# A nanobody against PqqD, mutation by mutation

Let's begin with the surface the nanobody covers. It is made mostly of two helical stretches, with neighbouring loops and a little strand at the edge. It is rich in acidic side chains, with hydrophobic residues among them. It belongs to PqqD, a bacterial peptide chaperone in pyrroloquinoline quinone biosynthesis.

Here is the target: MPDTSATWRPRLASKARLRWDNVEKRHMLVFPEAALLLNETAAEILKLCDGERTVEEIVNTLAHQFVGTDRTLMAEEVMDLLTRIRTRGLLET

And here is the starting nanobody: EVQLVESGGGLVQAGGSLRLFCAASGFSFSDYPMAWLRQAPGKRREWVALIFVSGNTRYADSVKDRFTISRDNAKNTVSLQMNSLKPEDTAIYFCARVEFGRVILWGQGTQVTVSS

Modelled complex:
Amino acid sequence: MPDTSATWRPRLASKARLRWDNVEKRHMLVFPEAALLLNETAAEILKLCDGERTVEEIVNTLAHQFVGTDRTLMAEEVMDLLTRIRTRGLLET
Amino acid sequence: EVQLVESGGGLVQAGGSLRLFCAASGFSFSDYPMAWLRQAPGKRREWVALIFVSGNTRYADSVKDRFTISRDNAKNTVSLQMNSLKPEDTAIYFCARVEFGRVILWGQGTQVTVSS
Repeated sequence: MPDTSATWRPRLASKARLRWDNVEKRHMLVFPEAALLLNETAAEILKLCDGERTVEEIVNTLAHQFVGTDRTLMAEEVMDLLTRIRTRGLLET
Repeated sequence: EVQLVESGGGLVQAGGSLRLFCAASGFSFSDYPMAWLRQAPGKRREWVALIFVSGNTRYADSVKDRFTISRDNAKNTVSLQMNSLKPEDTAIYFCARVEFGRVILWGQGTQVTVSS
């Protein structure tokens, strides 16, 4: 588990790819075993998971894109998603 | 059509309990955090409880340990169990879908009145 939003720099696992699905009109996270349809928020979070940004920086970026957010709740939503994706083995360690 | 429909409100005596229900339709319910908010007369709408996609929960300090939010993804419902109710809990209660820490969609609300 990551320790803090200030130190963890999430990166999608090499086996996982973000893809747009023209049939469902949604982003998917594709890996050898399956594909996960993503809602808009999950897709925006995962687009920023390139290993170059801390979770705090991801939240800052999203807060500028989506005005009127509750910053604390946004950060928790980001951590909730990242923890679920990590548990599936779809983030680099 | 995307809808959130609250139910279960009513008049209850202080110290009593009430369970609210919210039926969601028209979207992929299990993919979104859900919340309960409330608005008392003359006051701003305030959050009460939030349940994340993982099932983790958050509560306003004023309701912590008295209220429990839960979700049933098979039935597309979110509920709020309210125990030890106080007159200050009197409000219209709204079910909401949350996106990026924002309440984007909410229902018409259900009235909860707690008499002393």

We number sequentially along each chain, without an antibody numbering scheme. Every structure and every change in binding you will meet comes from computation, not from experiment.

At the outset, the binder's CDR1 lies by target R26 and N39. CDR2 faces the helix carrying E76, E77, D80 and R84, while CDR3 reaches T41, E44 and the loop from F66 to D70. Each mutation is made in the best design so far, which we call the current lead, and is compared with it.

## G101E

We first put glutamate at binder position 101, in CDR3, and predicted affinity decreases sharply. The glycine's backbone hydrogen-bonds to the backbone of target D70 and to E77. With glutamate, no reliable pose emerges. A new side chain may crowd this close approach, and its charge is unlikely to help among acids. We keep the starting design.

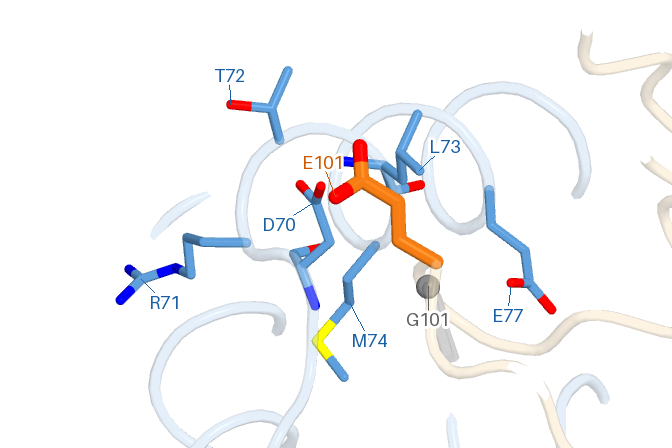
G101E laid onto the starting pose near target D70, L73, M74 and E77, with the old side chain gray, the new one orange and target residues blue. In every panel, a dashed line is a polar contact in that particular model; the description keeps to bonds found in a majority of the models.

## R58Y

R58Y, in CDR2, scores above the starting design. The arginine makes a salt bridge with target E76, whereas the tyrosine rests against L73. Elsewhere, binder G101 loses its hydrogen bond to E77. An aromatic face seems to be worth more here than a charge pair, perhaps because exposed salt bridges compete with water. This becomes the current lead.

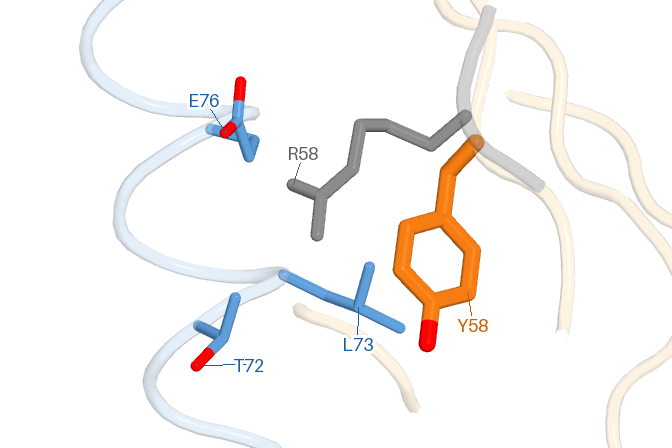
R58Y beside target T72, L73 and E76.

## S54P

With S54P, also in CDR2, the modelled interaction gets much weaker. The serine hydrogen-bonds to target D80 through both backbone and side chain, and lies against R84. The proline variant cannot be placed with confidence. Proline has neither a backbone NH nor a hydroxyl to offer D80, which is a likely explanation. Serine stays.

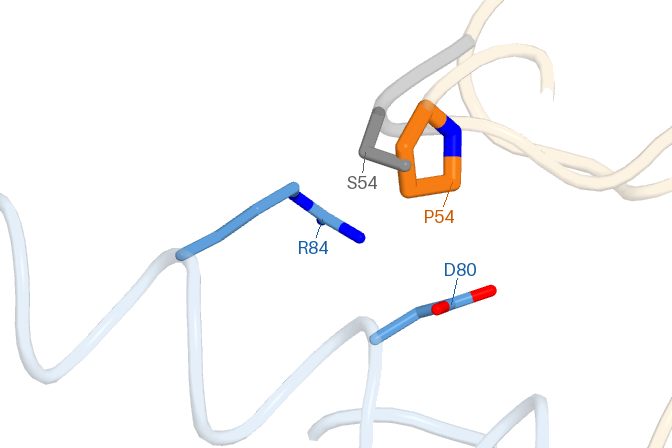
S54P with target D80 and R84.

## V53I

Next door, V53I leaves predicted affinity essentially unchanged. Valine leans on target R84, and isoleucine does the same. There is apparently room for the extra carbon but little for it to do, so the current lead keeps valine.

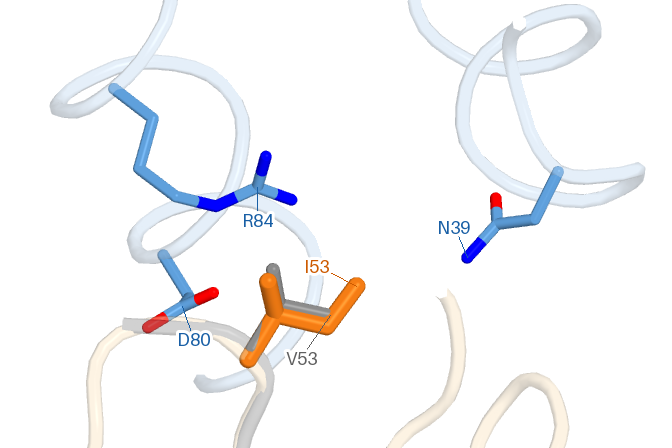
V53I among target N39, D80 and R84.

## P33N

Moving to CDR1, P33N scores below the current lead. Proline sits against target E77, and asparagine hydrogen-bonds to it instead. Binder W47 and N56 gain hydrogen bonds to D70 and D80, and Y58 reaches E76. However, binder S54 loses its backbone bond to D80, E99 leaves T41, and F100 leaves I45. The gains apparently fail to pay for the losses, and we keep proline.

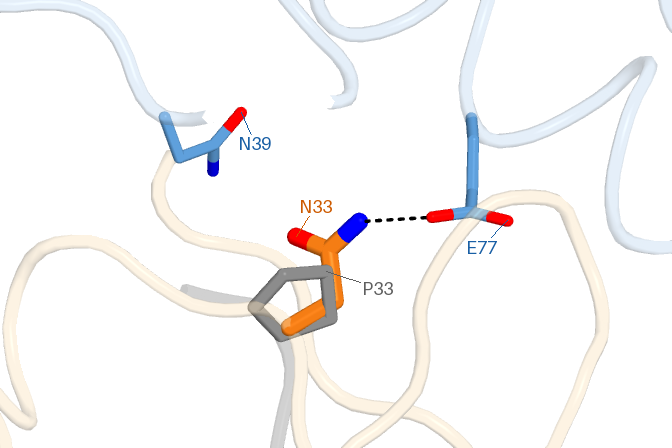
P33N next to target N39 and E77.

## L50K

Predicted affinity increases with L50K, in CDR2. Leucine touches target L73. Lysine keeps that contact and adds a salt bridge to E76, plausibly because its long hydrocarbon stem can stand in for leucine while its tip reaches the acid.

The neighbours adjust too. Binder F52 meets L73, V53 makes a backbone hydrogen bond to D80, and Y58 shifts from L73 to E76, while E99 and F100 let go of T41 and I45. The current lead now carries K50 and Y58.

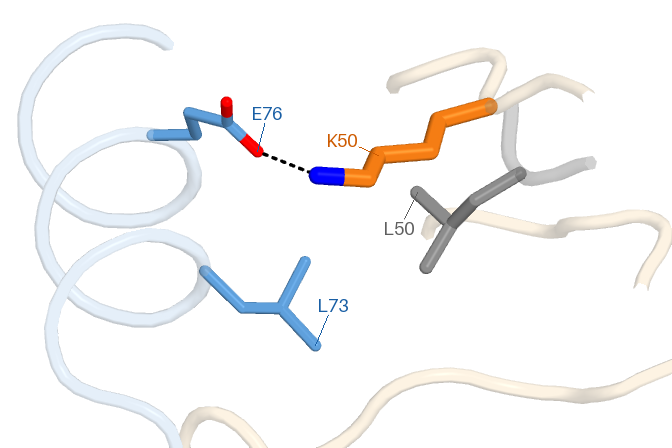
L50K facing target L73 and E76.

## G101R

Now we give binder position 101 an arginine, and the design scores far below the current lead. In the lead, glycine again offers backbone hydrogen bonds to target D70 and E77, but the variant has no dependable pose. Since both charges fare badly, the trouble is probably the side chain's bulk, or a backbone shape that needs glycine. G101 remains.

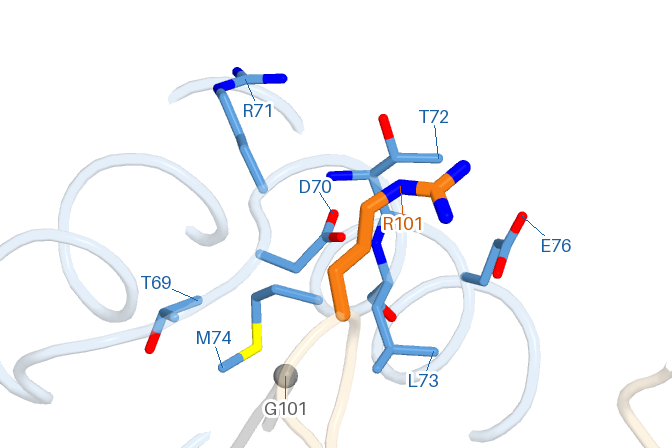
G101R laid onto the current lead's pose, with target residues T69 through M74 and E76.

## R102F

R102F, one step along CDR3, brings a large decrease in predicted affinity. The arginine lies against G68 in the target loop, and in the starting design it also hydrogen-bonds to the backbone of V67. Phenylalanine leaves the placement of the binder uncertain. A ring may be a poor partner for exposed loop backbone, and we retain arginine.

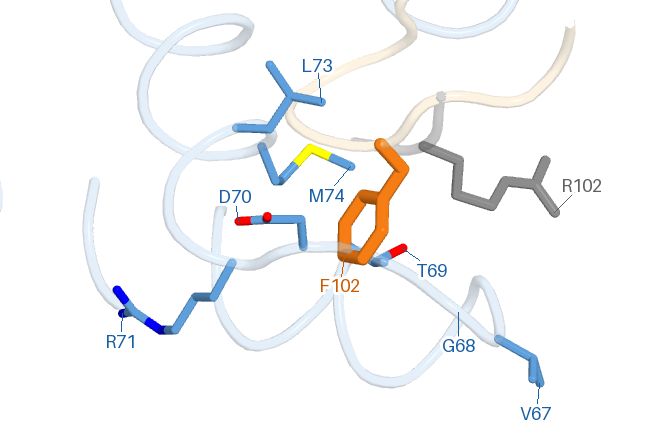
R102F laid onto the current lead's pose, near target V67, G68, T69 and D70.

## F100Y

For F100Y, in CDR3, the modelled interaction is about as strong as before. Phenylalanine contacts target E40, T41, E44, F66 and M74, with backbone hydrogen bonds to T41, T69 and E77. Tyrosine gives up E44, M74 and the bond to E77, and keeps the rest. Those lost contacts seem dispensable, but the hydroxyl brings no evident benefit. The current lead stands.

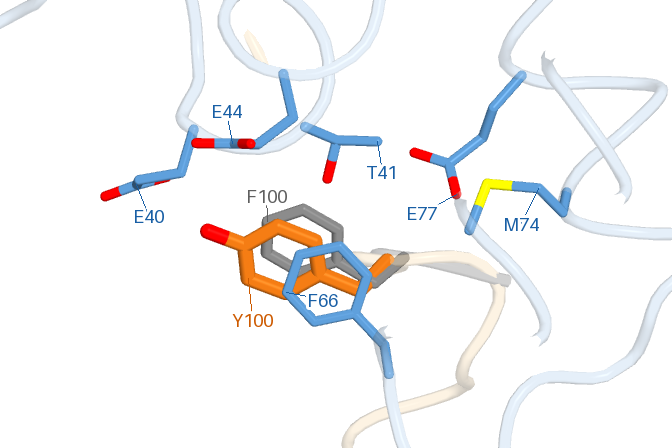
F100Y surrounded by target E40, T41, E44, F66, M74 and E77.

## F52Y

The same substitution in CDR2, F52Y, makes the modelled interaction far weaker. Phenylalanine spreads across target L73, E76, E77 and D80. Tyrosine keeps the acidic neighbours and even hydrogen-bonds to E76, but it loses L73. The hydroxyl may displace the ring or be costly to bury, so a new hydrogen bond is no guarantee of a gain. We keep phenylalanine.

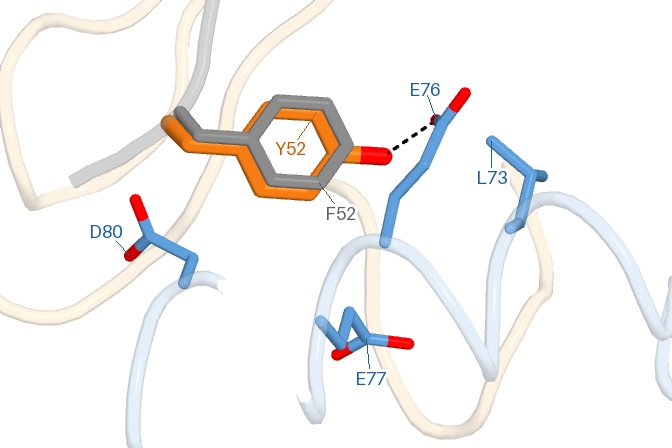
F52Y against target L73, E76, E77 and D80.

## F52V

F52V also scores well below the current lead. Of the patch that phenylalanine covers, valine reaches only target D80, and binder V98 loses touch with E77. Taken with the tyrosine result, this suggests that the site wants a broad, wholly nonpolar side chain. F52 stays.

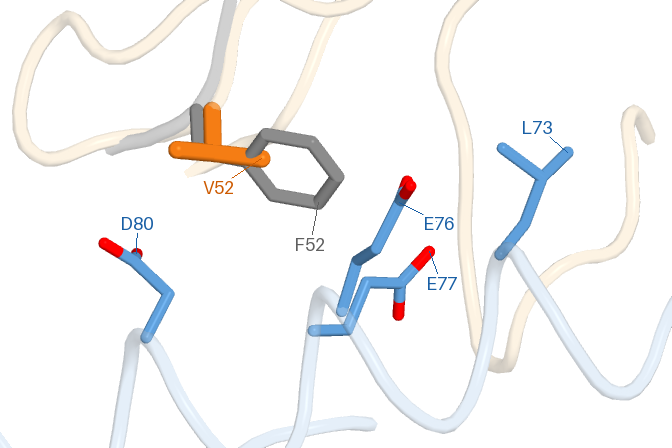
F52V with target L73, E76, E77 and D80.

## S28N

With S28N, in CDR1, predicted affinity decreases steeply. Serine only grazes target R26, and so does asparagine. Farther away, binder V98 loses its contact with E77, and F100 its backbone hydrogen bond to T41. The local contacts do not explain so large an effect. The mutation is dropped.

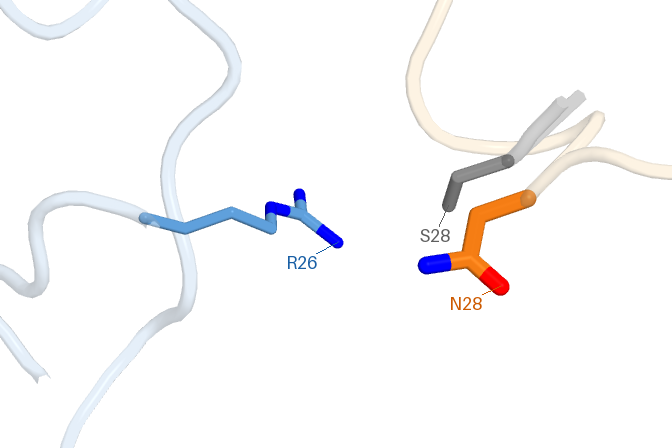
S28N near target R26.

## R102K

Lysine at binder position 102 scores far below the current lead. The arginine's contact with target G68 gives way to a complex that cannot be modelled with confidence. Because lysine keeps the positive charge, charge alone is evidently insufficient. Arginine's flat, hydrogen-bonding tip may be what suits this loop, and it stays.

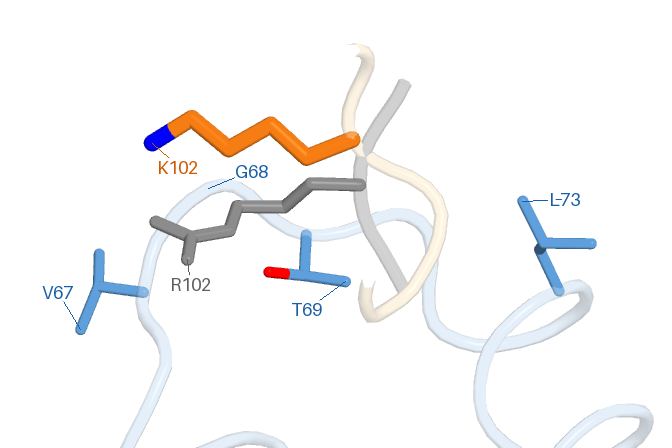
R102K by target V67, G68, T69 and L73.

## D31S

D31S, in CDR1, makes no real difference to predicted affinity. Aspartate forms a salt bridge with target R26 and a backbone hydrogen bond to N39. Serine keeps only the backbone bond, and binder P33 slips away from E77. This peripheral salt bridge therefore seems to contribute little. With nothing gained, we keep D31.

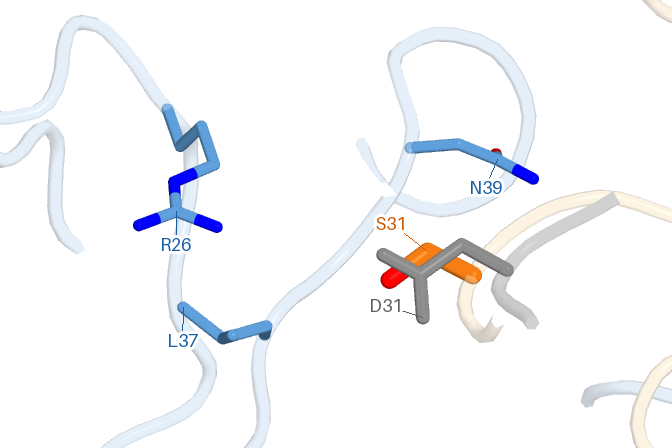
D31S with target R26, L37 and N39.

## F100L

The modelled interaction gets stronger with F100L. Like phenylalanine, leucine contacts target E40, T41, E44 and F66, with backbone hydrogen bonds to T41 and T69. It gives up M74 and the bond to E77, and binder P33 also loses its contact with E77.

The contacts alone do not explain the gain. Perhaps a smaller, more flexible hydrophobic side chain settles here more easily than either aromatic ring. L100 joins K50 and Y58 in the current lead.

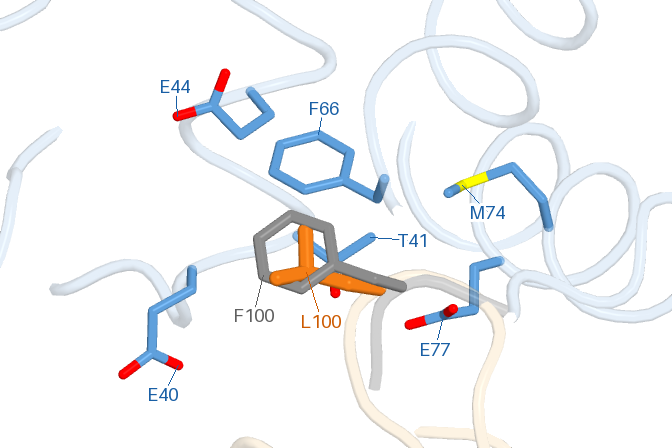
F100L among target E40, T41, E44, F66, M74 and E77.

## P33N with K50 and L100

In this new background, P33N scores about level with the current lead. Proline now only brushes target N39 and E77, and asparagine again hydrogen-bonds to E77. Binder N56 gains a bond to D80, while S54 loses its backbone bond to D80 and V98 leaves E77.

The earlier penalty is gone, possibly because proline now has less contact to give up. A mutation's effect can depend on its surroundings. We still keep P33.

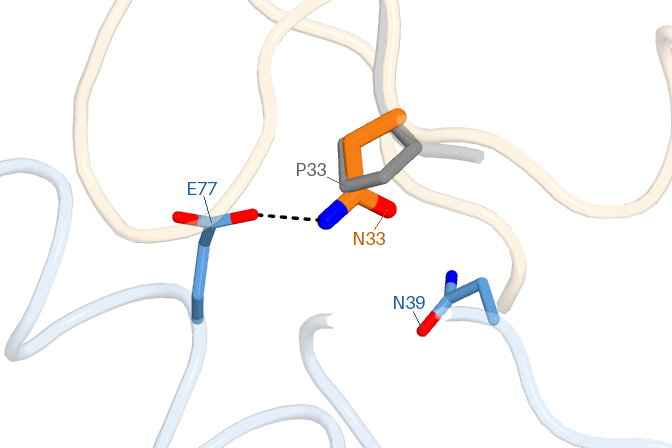
P33N in the L100 background, beside target N39 and E77.

## Y58R

Returning binder position 58 to arginine decreases predicted affinity greatly. Tyrosine lies against target E76, and arginine restores the salt bridge to it. Elsewhere, binder P33 gains E77 and V98 loses it. Binder L100 reaches I45 but loses its backbone bond to T41, and R102 moves from G68 to T69.

Arginine fares worse than tyrosine in both backgrounds. Here K50 already pairs with E76, so another positive charge may compete with it. Y58 stays.

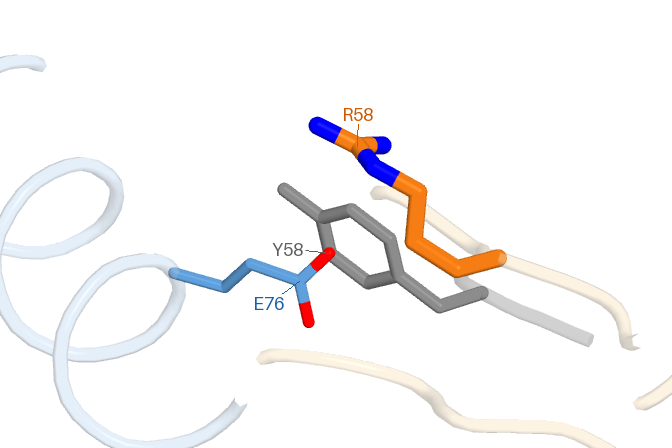
Y58R facing target E76.

## Y58F

Y58F neither strengthens nor weakens the modelled interaction appreciably. Phenylalanine rests on target E76 just as tyrosine does, which suggests that the ring matters and the hydroxyl is optional. The current lead keeps tyrosine.

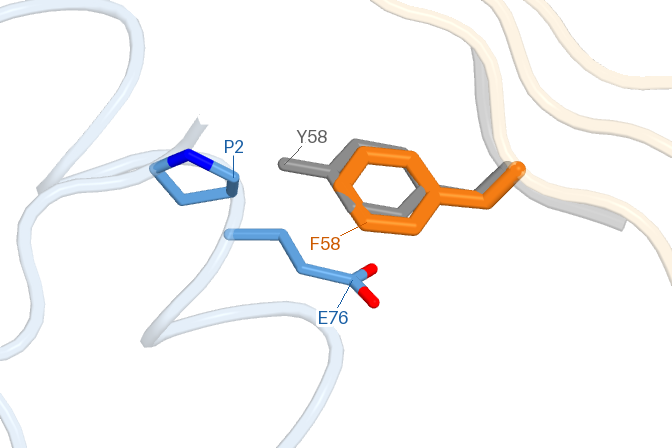
Y58F with target P2 and E76.

## S28R

S28R scores about the same as the current lead. Where serine skims target R26, arginine reaches L37, with no apparent benefit. The position can evidently accept a large side chain, so size does not account for the asparagine result. We keep serine.

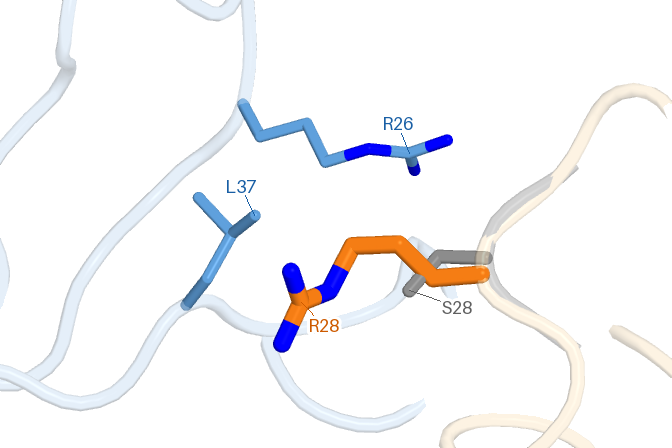
S28R near target R26 and L37.

## The resulting design and what PqqD asks for

The best design overall combines L50K, R58Y and F100L. It scores far above the starting nanobody, and its interface is predicted with confidence.

Here is its sequence: EVQLVESGGGLVQAGGSLRLFCAASGFSFSDYPMAWLRQAPGKRREWVAKIFVSGNTYYADSVKDRFTISRDNAKNTVSLQMNSLKPEDTAIYFCARVELGRVILWGQGTQVTVSS

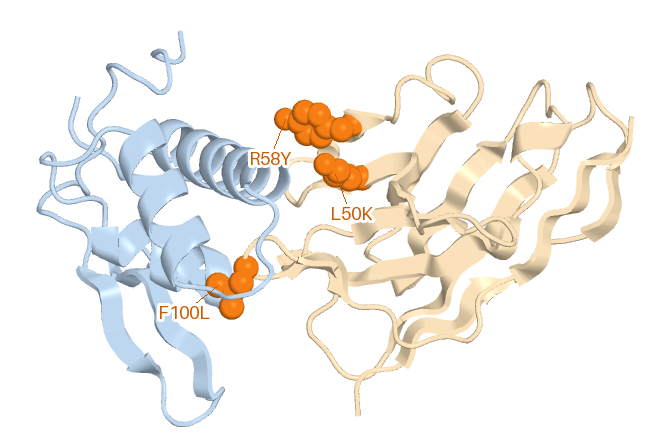
The whole final complex, with the target pale blue, the binder pale orange and the side chains that differ from the start as orange spheres.

So what do the predictions favor? Along the target helix from L73 to R84, they favor nonpolar coverage with a well-placed positive charge. Binder K50 lies against L73 and pairs with E76. Position 52 wants phenylalanine, with both tyrosine and valine scoring far lower. Position 58 wants an aromatic ring, either tyrosine or phenylalanine, rather than arginine. S54 supplies hydrogen bonds to target D80, and proline should be avoided there.

In CDR3, they favor leucine over an aromatic ring at position 100, against target E40, T41, E44 and F66. They favor glycine at 101, where the backbone meets target D70 and E77, and arginine at 102, along V67 and G68. Avoid a bulky charged residue at 101, and phenylalanine or even lysine at 102.

The edges are more forgiving. Binder position 31 accepts serine, 53 accepts isoleucine, and 28 accepts arginine, though asparagine there scores poorly. Asparagine at 33 is neutral at best. Above all, do not count on an added salt bridge or hydrogen bond simply because this surface is acidic. The predictions favor such contacts where the side chain also fits the surface beneath it.